Target: FlgN family protein from Shewanella

Target sequence: MVKPVSQSNKRELVMGLVKGIRQDIEDYRQLKSLLNRQRELMQRRDNQGLNEHNKLQSSLCNSLMVKASDRGLLLQDLGFAGDASGMQALIARLPKASSEQVANLWDNLLGLVRESKQINEDNGKLLVAQQEVINQLLNPSNELAIDYGDLR

Starting binder: MSEKEKEIKIVKEIIEEQEKLIKKLEEVLKSPESKPEKVKKIIEIIKMFEELFNAFLEEELGEEIEIVVLQRGYQIIYNFFLALAI

Structure prediction before any mutation:
């Protein structure tokens, strides 16, 4: 008996989607480690180390952006929106065992994304502290006379 | 011009270049283009940030300035990454 090519293709697309989510989970764990390392380099003022580190971190981020784009295309090939709403719709239509597996993987990935965002925001707060050095350089006569924390 | 005035001019120029790149990133994100086309353009703009940072580090500016400029660019990159990661 010959199965339609589109049915076999749909199974392969779902398998590729799951494989991609598993890989992204590992890559986001690596990204979190890189973000923590970035913070350490900033605190030590290791400019050369930070420059080399950021090339590595950007390479991983670029890879994750490409894989997120590929995930969107896979969802569209399966007939869903190419975003998180499409992922939820796909999960809802999978057989129960597969649906639970993919939902757990997806929730894990979303958690790692939120954690990475938090670390990135925390690292950004170090930049705010250093902005005063730049402001002093650019505007020597414009000290902190405004007292940003004084009155609302 | 004094050495301090040259440093200020360089820092302002780099900040202006970063602002131009930030505006390009915002335009790409808001564009009606497909996600794959957006990702291609964003990766290319990220390379322009990297080139700016490499050239900036070769100018032997102070550590505080280098850290702030470097991190400002990468914080921006990571914000756009997070917008497309899902």
């Amino acid at each position: 008996m010959v199965k339609p090519v589109s049915q076999s293709n749909k199974r392969e697309l779902v398998m590729g989607l799951v494989k991609g989510i598993r890989q992204d989970i590992e890559d986001y764990r690596q990204l979190k480690s890189l973000l923590n390392r970035q913070r350490e380099l900033m605190q030590r003022r290791d400019n050369q180390g930070l420059n080399e580190h950021n090339k590595l971190q950007s390479s991983l981020c670029n890879s994750l952006m490409v894989k997120a784009s590929d995930r969107g295309l896979l969802l569209q090939d399966l007939g869903f929106a190419g975003d998180a709403s499409g992922m939820q719709a796909l999960i809802a239509r999978l057989p129960k065992a597969s649906s639970e597996q993919v939902a757990n993987l997806w929730d894990n990935l979303l958690g790692l994304v939120r954690e990475s965002k938090q670390i990135n925001e925390d690292n950004g707060k170090l930049l705010v502290a250093q902005q005063e050095v730049i402001n002093q350089l650019l505007n020597p006569s414009n000290e902190l006379a405004i007292d940003y924390g004084d009155l609302r | 011009m004094s050495e301090k005035e040259k440093e200020i001019k360089i820092v302002k120029e780099i900040i202006e270049e970063q602002e131009k790149l930030i505006k390009k990133l915002e335009e790409v994100l808001k564009s009606p283009e497909s996600k794959p086309e957006k990702v291609k353009k964003i990766i290319e703009i990220i390379k322009m940030f990297e080139e700016l940072f490499n050239a900036f580090l070769e100018e032997e500016l102070g550590e505080e300035i280098e850290i702030v400029v470097l991190q400002r660019g990468y914080q921006i990159i990571y914000n756009f990454f997070l917008a497309l990661a899902i």

All structures and binding effects described here were predicted by computation, and none was measured.

## Design 1: I67M and F81A

Both swaps were in binder helix 3, where I67 touched target N47 and F81 lay against target C61 and M65. Versus the starting binder, this variant was predicted to be the stronger one, and it became the working design.

M67 reached target M42, R45 and L127, while A81 kept only M65. Flexible methionine may have fitted that largely nonpolar patch better, but neither swap was tested alone, so neither can take the credit.

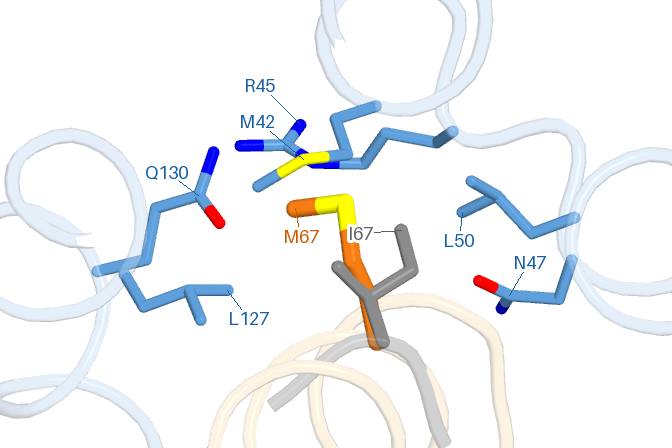
I67M near target M42, R45, N47 and L127, with the old side chain gray, the new one orange and target residues blue. The close-ups each come from a single predicted structure, whose polar contacts are dashed; the discussion ignores those that don't recur across predictions.

## Design 2: I22V

Binder I22, in helix 1, had no stable contact with the target. The swap was predicted to leave the binder about as able to bind, and was not kept. V22 only grazed target R152, so the missing methyl group probably mattered little.

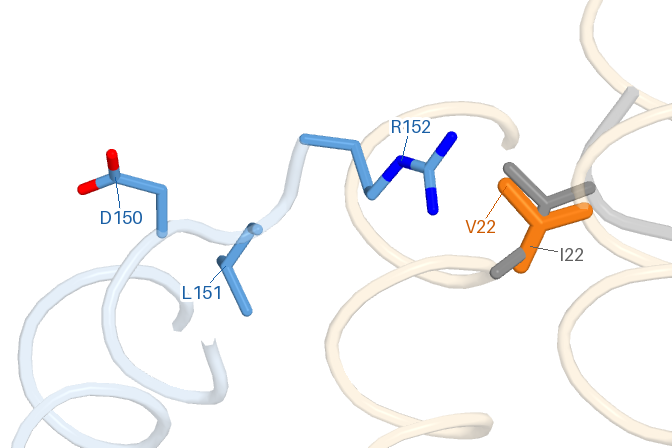
I22V beside target D150, L151 and R152.

## Design 3: Q71R

Binder Q71, in helix 3, sat against target M42, L50 and L127 and hydrogen-bonded to target N54. The variant was expected to lose affinity, and was dropped. Arginine kept the nonpolar contacts but not the hydrogen bond, suggesting that a neutral amide suited this site better than a long, charged side chain.

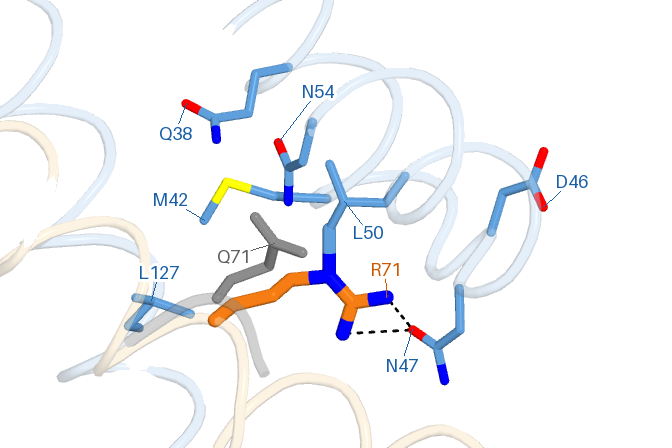
Q71R among target M42, L50, N54 and L127.

## Design 4: Q71I

The same glutamine, with its nonpolar neighbors and its bond to target N54, became isoleucine. Relative to the working design, predicted binding deteriorated sharply, and Q71 stayed. Isoleucine touched target Q38, M42, L50 and L127, but its side chain could not hydrogen-bond, and binder Q75 lost its bond to Q38. Hydrophobic contact apparently could not replace these polar links.

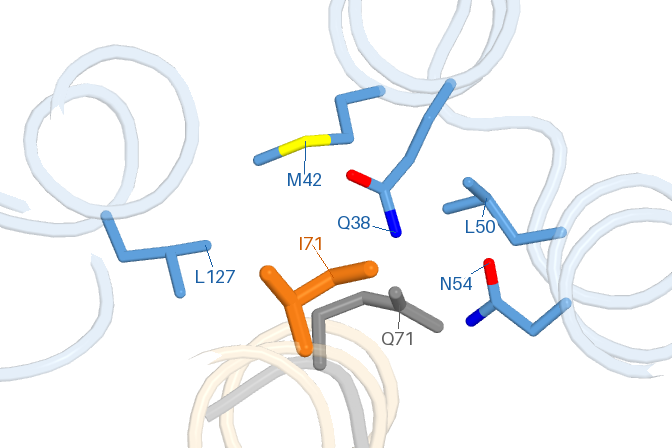
Q71I among target Q38, M42, L50, N54 and L127.

## Design 5: Y78F

Binder Y78, in helix 3, touched target Q57, S58 and C61 and hydrogen-bonded to S58 and the backbone of target N54. The variant was modelled as the tighter binder and became the working design.

F78 lay against target Q38, N54, Q57 and S58, and binder Q75 gained hydrogen bonds to target N120. Removing the hydroxyl may have let the ring and its helix settle more favorably, outweighing the bonds given up.

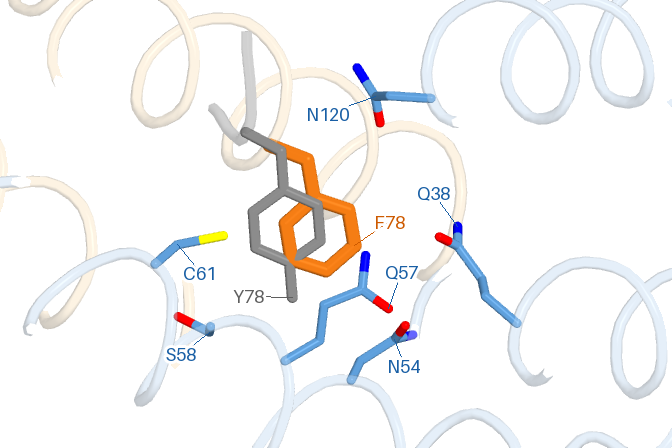
Y78F with target Q38, N54, Q57, S58, C61 and N120.

## Design 6: E19G

Binder E19, in helix 1, made no lasting target contact. Versus the working design, the variant was predicted to be about as good a binder, and was set aside. Glycine made no lasting contact either, and its usual cost to a helix did not show in the outcome.

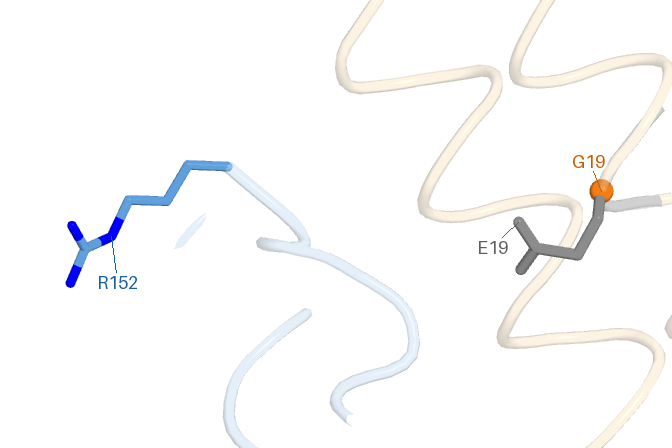
E19G with target R152.

## Design 7: E50Q

Binder E50, in helix 2, hydrogen-bonded to target S58. The swap was expected to leave binding much as it was, so E50 remained. Glutamine made the same bond, which suggested that the negative charge was dispensable.

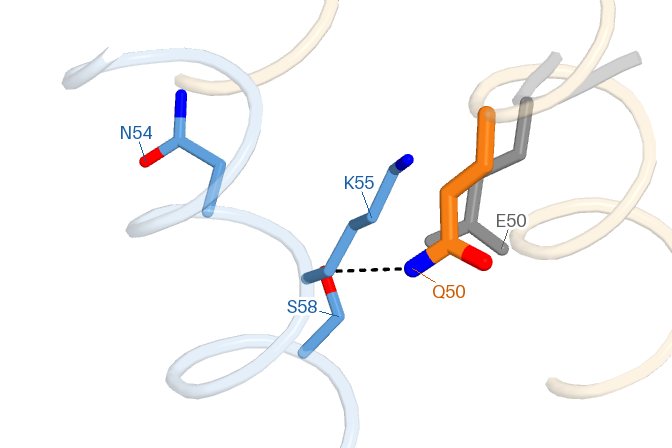
E50Q near target N54, K55 and S58.

## Design 8: I86V

I86, in the binder's C-terminal loop, nestled against target W106, L109, L110 and V113, and its backbone hydrogen-bonded to target R71. The variant was predicted to lose affinity and was discarded. Valine kept the backbone bond and the V113 contact but was probably too short to reach the rest of this hydrophobic patch.

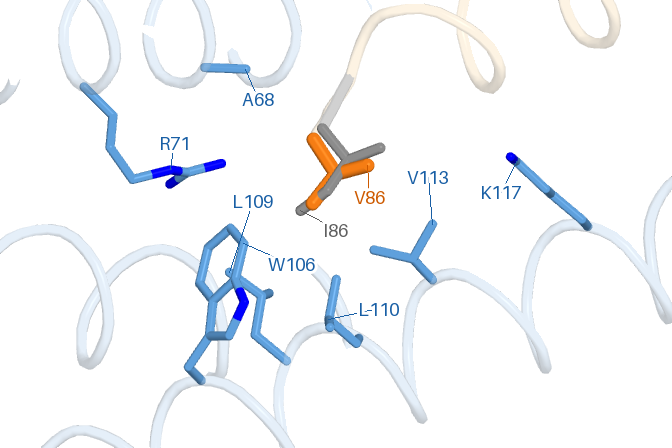
I86V with target R71, W106, L109, L110 and V113.

## Design 9: E33L

E33 lay in a binder loop and had no regular partner on the target. Computed binding stayed essentially level with the working design, and the swap was not adopted. Leucine found no partner either, presumably because the position was too far from the interface.

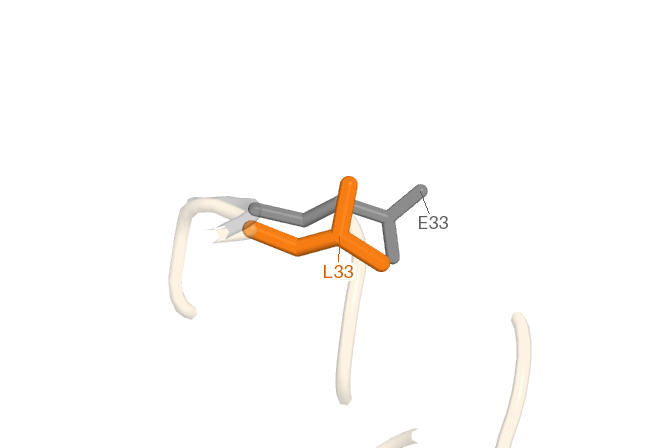
E33L, with no target residue close enough to draw.

## Design 10: I46L

Binder I46, in helix 2, lightly brushed target S58, N62 and M65. The variant was modelled as looser than the working design and was dropped. Leucine still brushed N62 and M65, and such faint contacts did not explain the result.

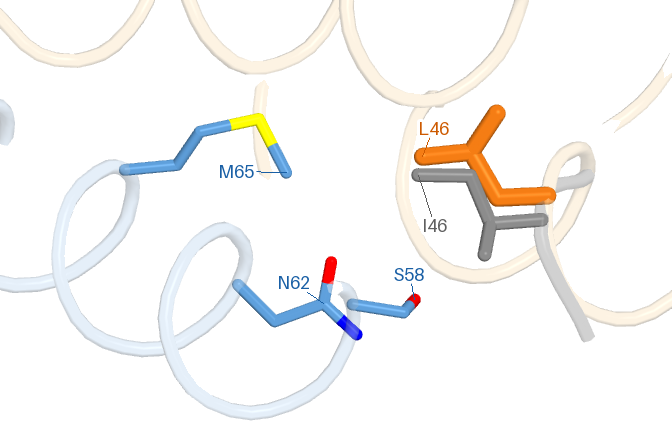
I46L facing target S58, N62 and M65.

## Design 11: L82K

Binder L82, in helix 3, rested against target K117 and N120. Versus the working design, the variant was predicted to be a far weaker binder, and L82 stayed. Lysine touched only K117, and binder Q75 lost its hydrogen bond to target Q38. Placing a positive charge beside a target lysine, in space that had held a nonpolar group, was the likely cost.

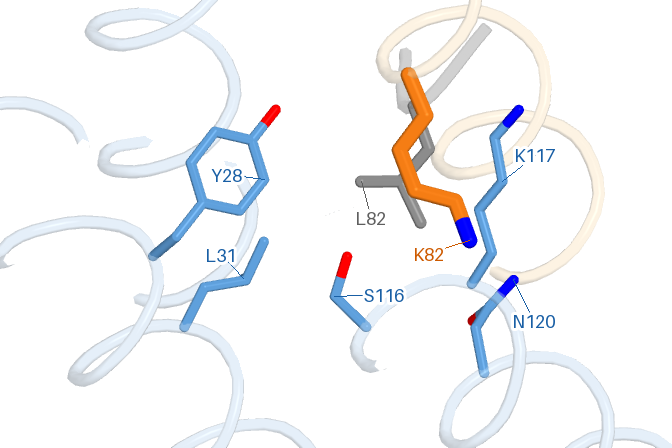
L82K near target Y28, L31, K117 and N120.

## Design 12: E66Q

Binder E66, in helix 3, had no persistent target contact. The swap was predicted to leave the binder better able to bind, and it joined the working design.

Q66 hydrogen-bonded to target N47, while binder E7, I8 and I65 gained contacts with target L137, L138 and V133, respectively. An amide can both donate and accept hydrogen bonds, which may have made it a better partner for asparagine.

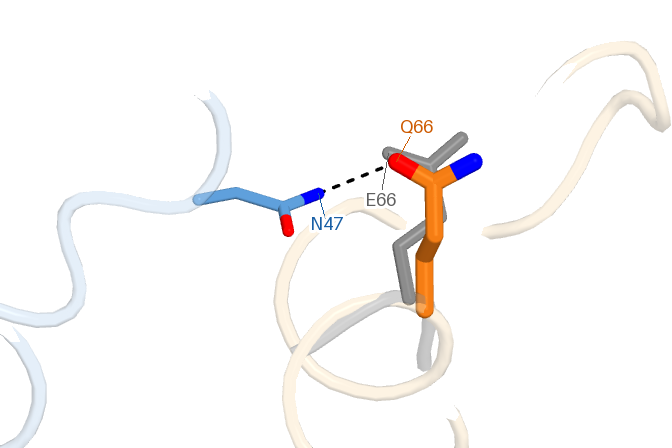
E66Q beside target N47.

## Design 13: I42V

Binder I42, in helix 2, leaned on target M65. The variant was expected to roughly keep the working design's affinity, and was not carried forward. Valine still reached M65, so the smaller side chain seemed sufficient.

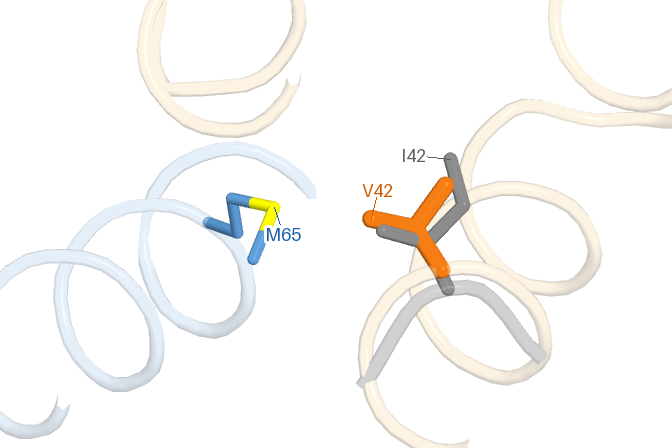
I42V beside target M65.

## Design 14: P36K

Binder P36, in helix 2, contacted target L73. Relative to the working design, predicted binding was about unchanged, and proline was retained. Lysine only skimmed target S69 and L73, suggesting that this edge of the interface was tolerant.

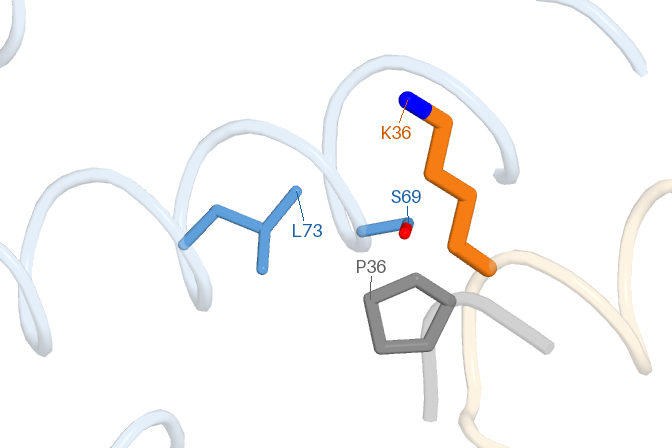
P36K near target S69 and L73.

## Design 15: V68G

Binder V68, in helix 3, touched target Q130, Q131, V133 and I134. Modelled binding was on par with the working design, which kept V68. Glycine gave up the side-chain contacts, but its backbone hydrogen-bonded to Q131, and binder E63 and E64 gained bonds to target N47 and Q130, respectively. These may have offset the loss.

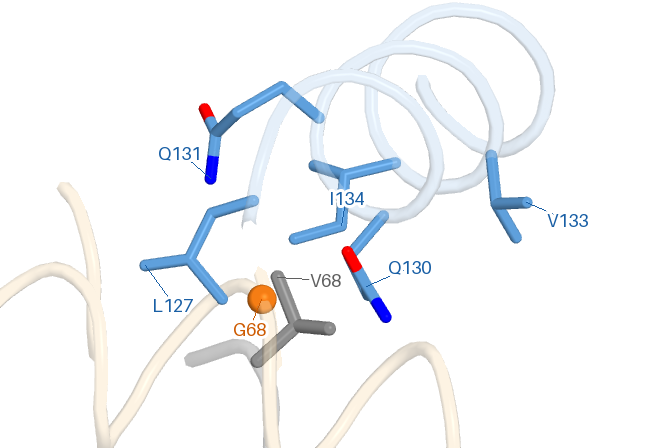
V68G with target Q130, Q131, V133 and I134.

## Design 16: Q71R

In the working design, binder Q71 now touched target M42 and L127 and hydrogen-bonded to target N54. Against that design, the arginine variant was predicted to be much the weaker binder, and was rejected.

Arginine bonded to target Q130 and the M42 backbone instead of N54, and the contacts that binder E7, I8 and I65 had gained with E66Q disappeared. Every swap at position 71 lost its bond to target N54, making that a plausible common cause.

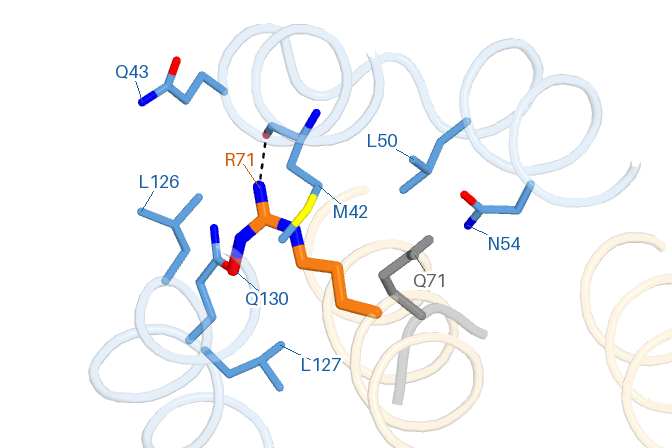
Q71R among target M42, N54, L127 and Q130.

## Design 17: I65V

Binder I65, in helix 3, lay against target V133 and L137. The swap was predicted to leave the binder about equally able to bind, and was not kept. Valine held only V133, so reaching L137 from here appeared unnecessary.

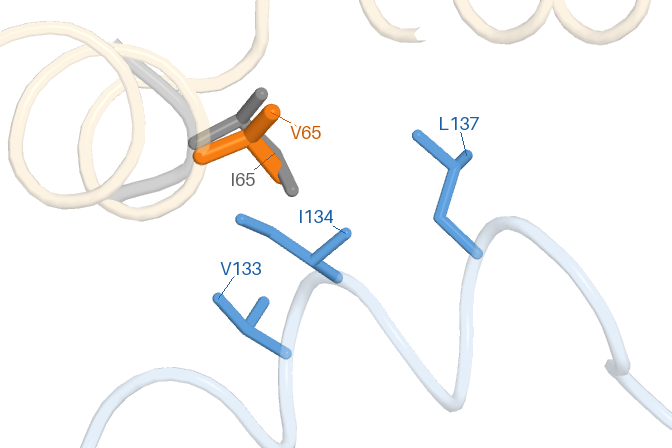
I65V near target V133, I134 and L137.

## The final design and what the predictions favored

The best design overall carried E66Q, I67M, Y78F and F81A, and was predicted to bind far better than the starting binder.

Final sequence: MSEKEKEIKIVKEIIEEQEKLIKKLEEVLKSPESKPEKVKKIIEIIKMFEELFNAFLEEELGEEIQMVVLQRGYQIIFNFALALAI

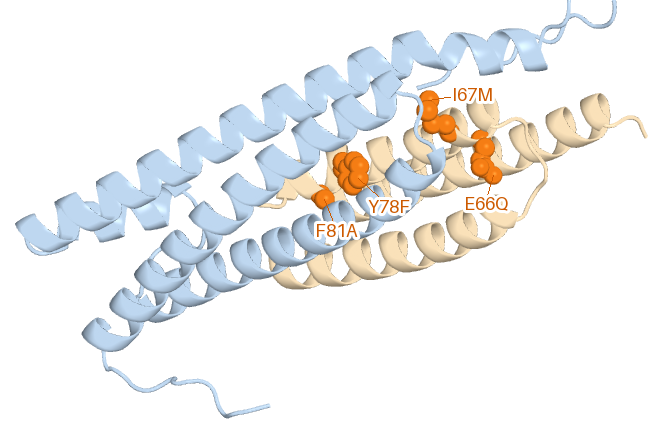
The final complex, with the target pale blue, the binder pale orange and side chains that differ from the start as orange spheres.

Binder helix 3 and the tail after it carried most of the modelled interface, with helix 1 covering target L137 and L138 and helix 2 covering target M65. The predictions favored neutral amides facing the target's asparagines: binder Q71 for target N54, and binder Q66 for target N47. They favored nonpolar side chains further along the binder: phenylalanine over tyrosine at 78, leucine at 82 beside target K117, and isoleucine at 86, long enough to reach the patch around target W106. Binder M67 and A81 were favored as a pair.

The swaps to avoid, by these predictions, were arginine or isoleucine at binder position 71 and lysine at 82, followed by valine at 86 and leucine at 46. The swaps tried at binder positions 19, 22, 33, 36, 42, 50, 65 and 68 made little predicted difference, even where the residue touched the target.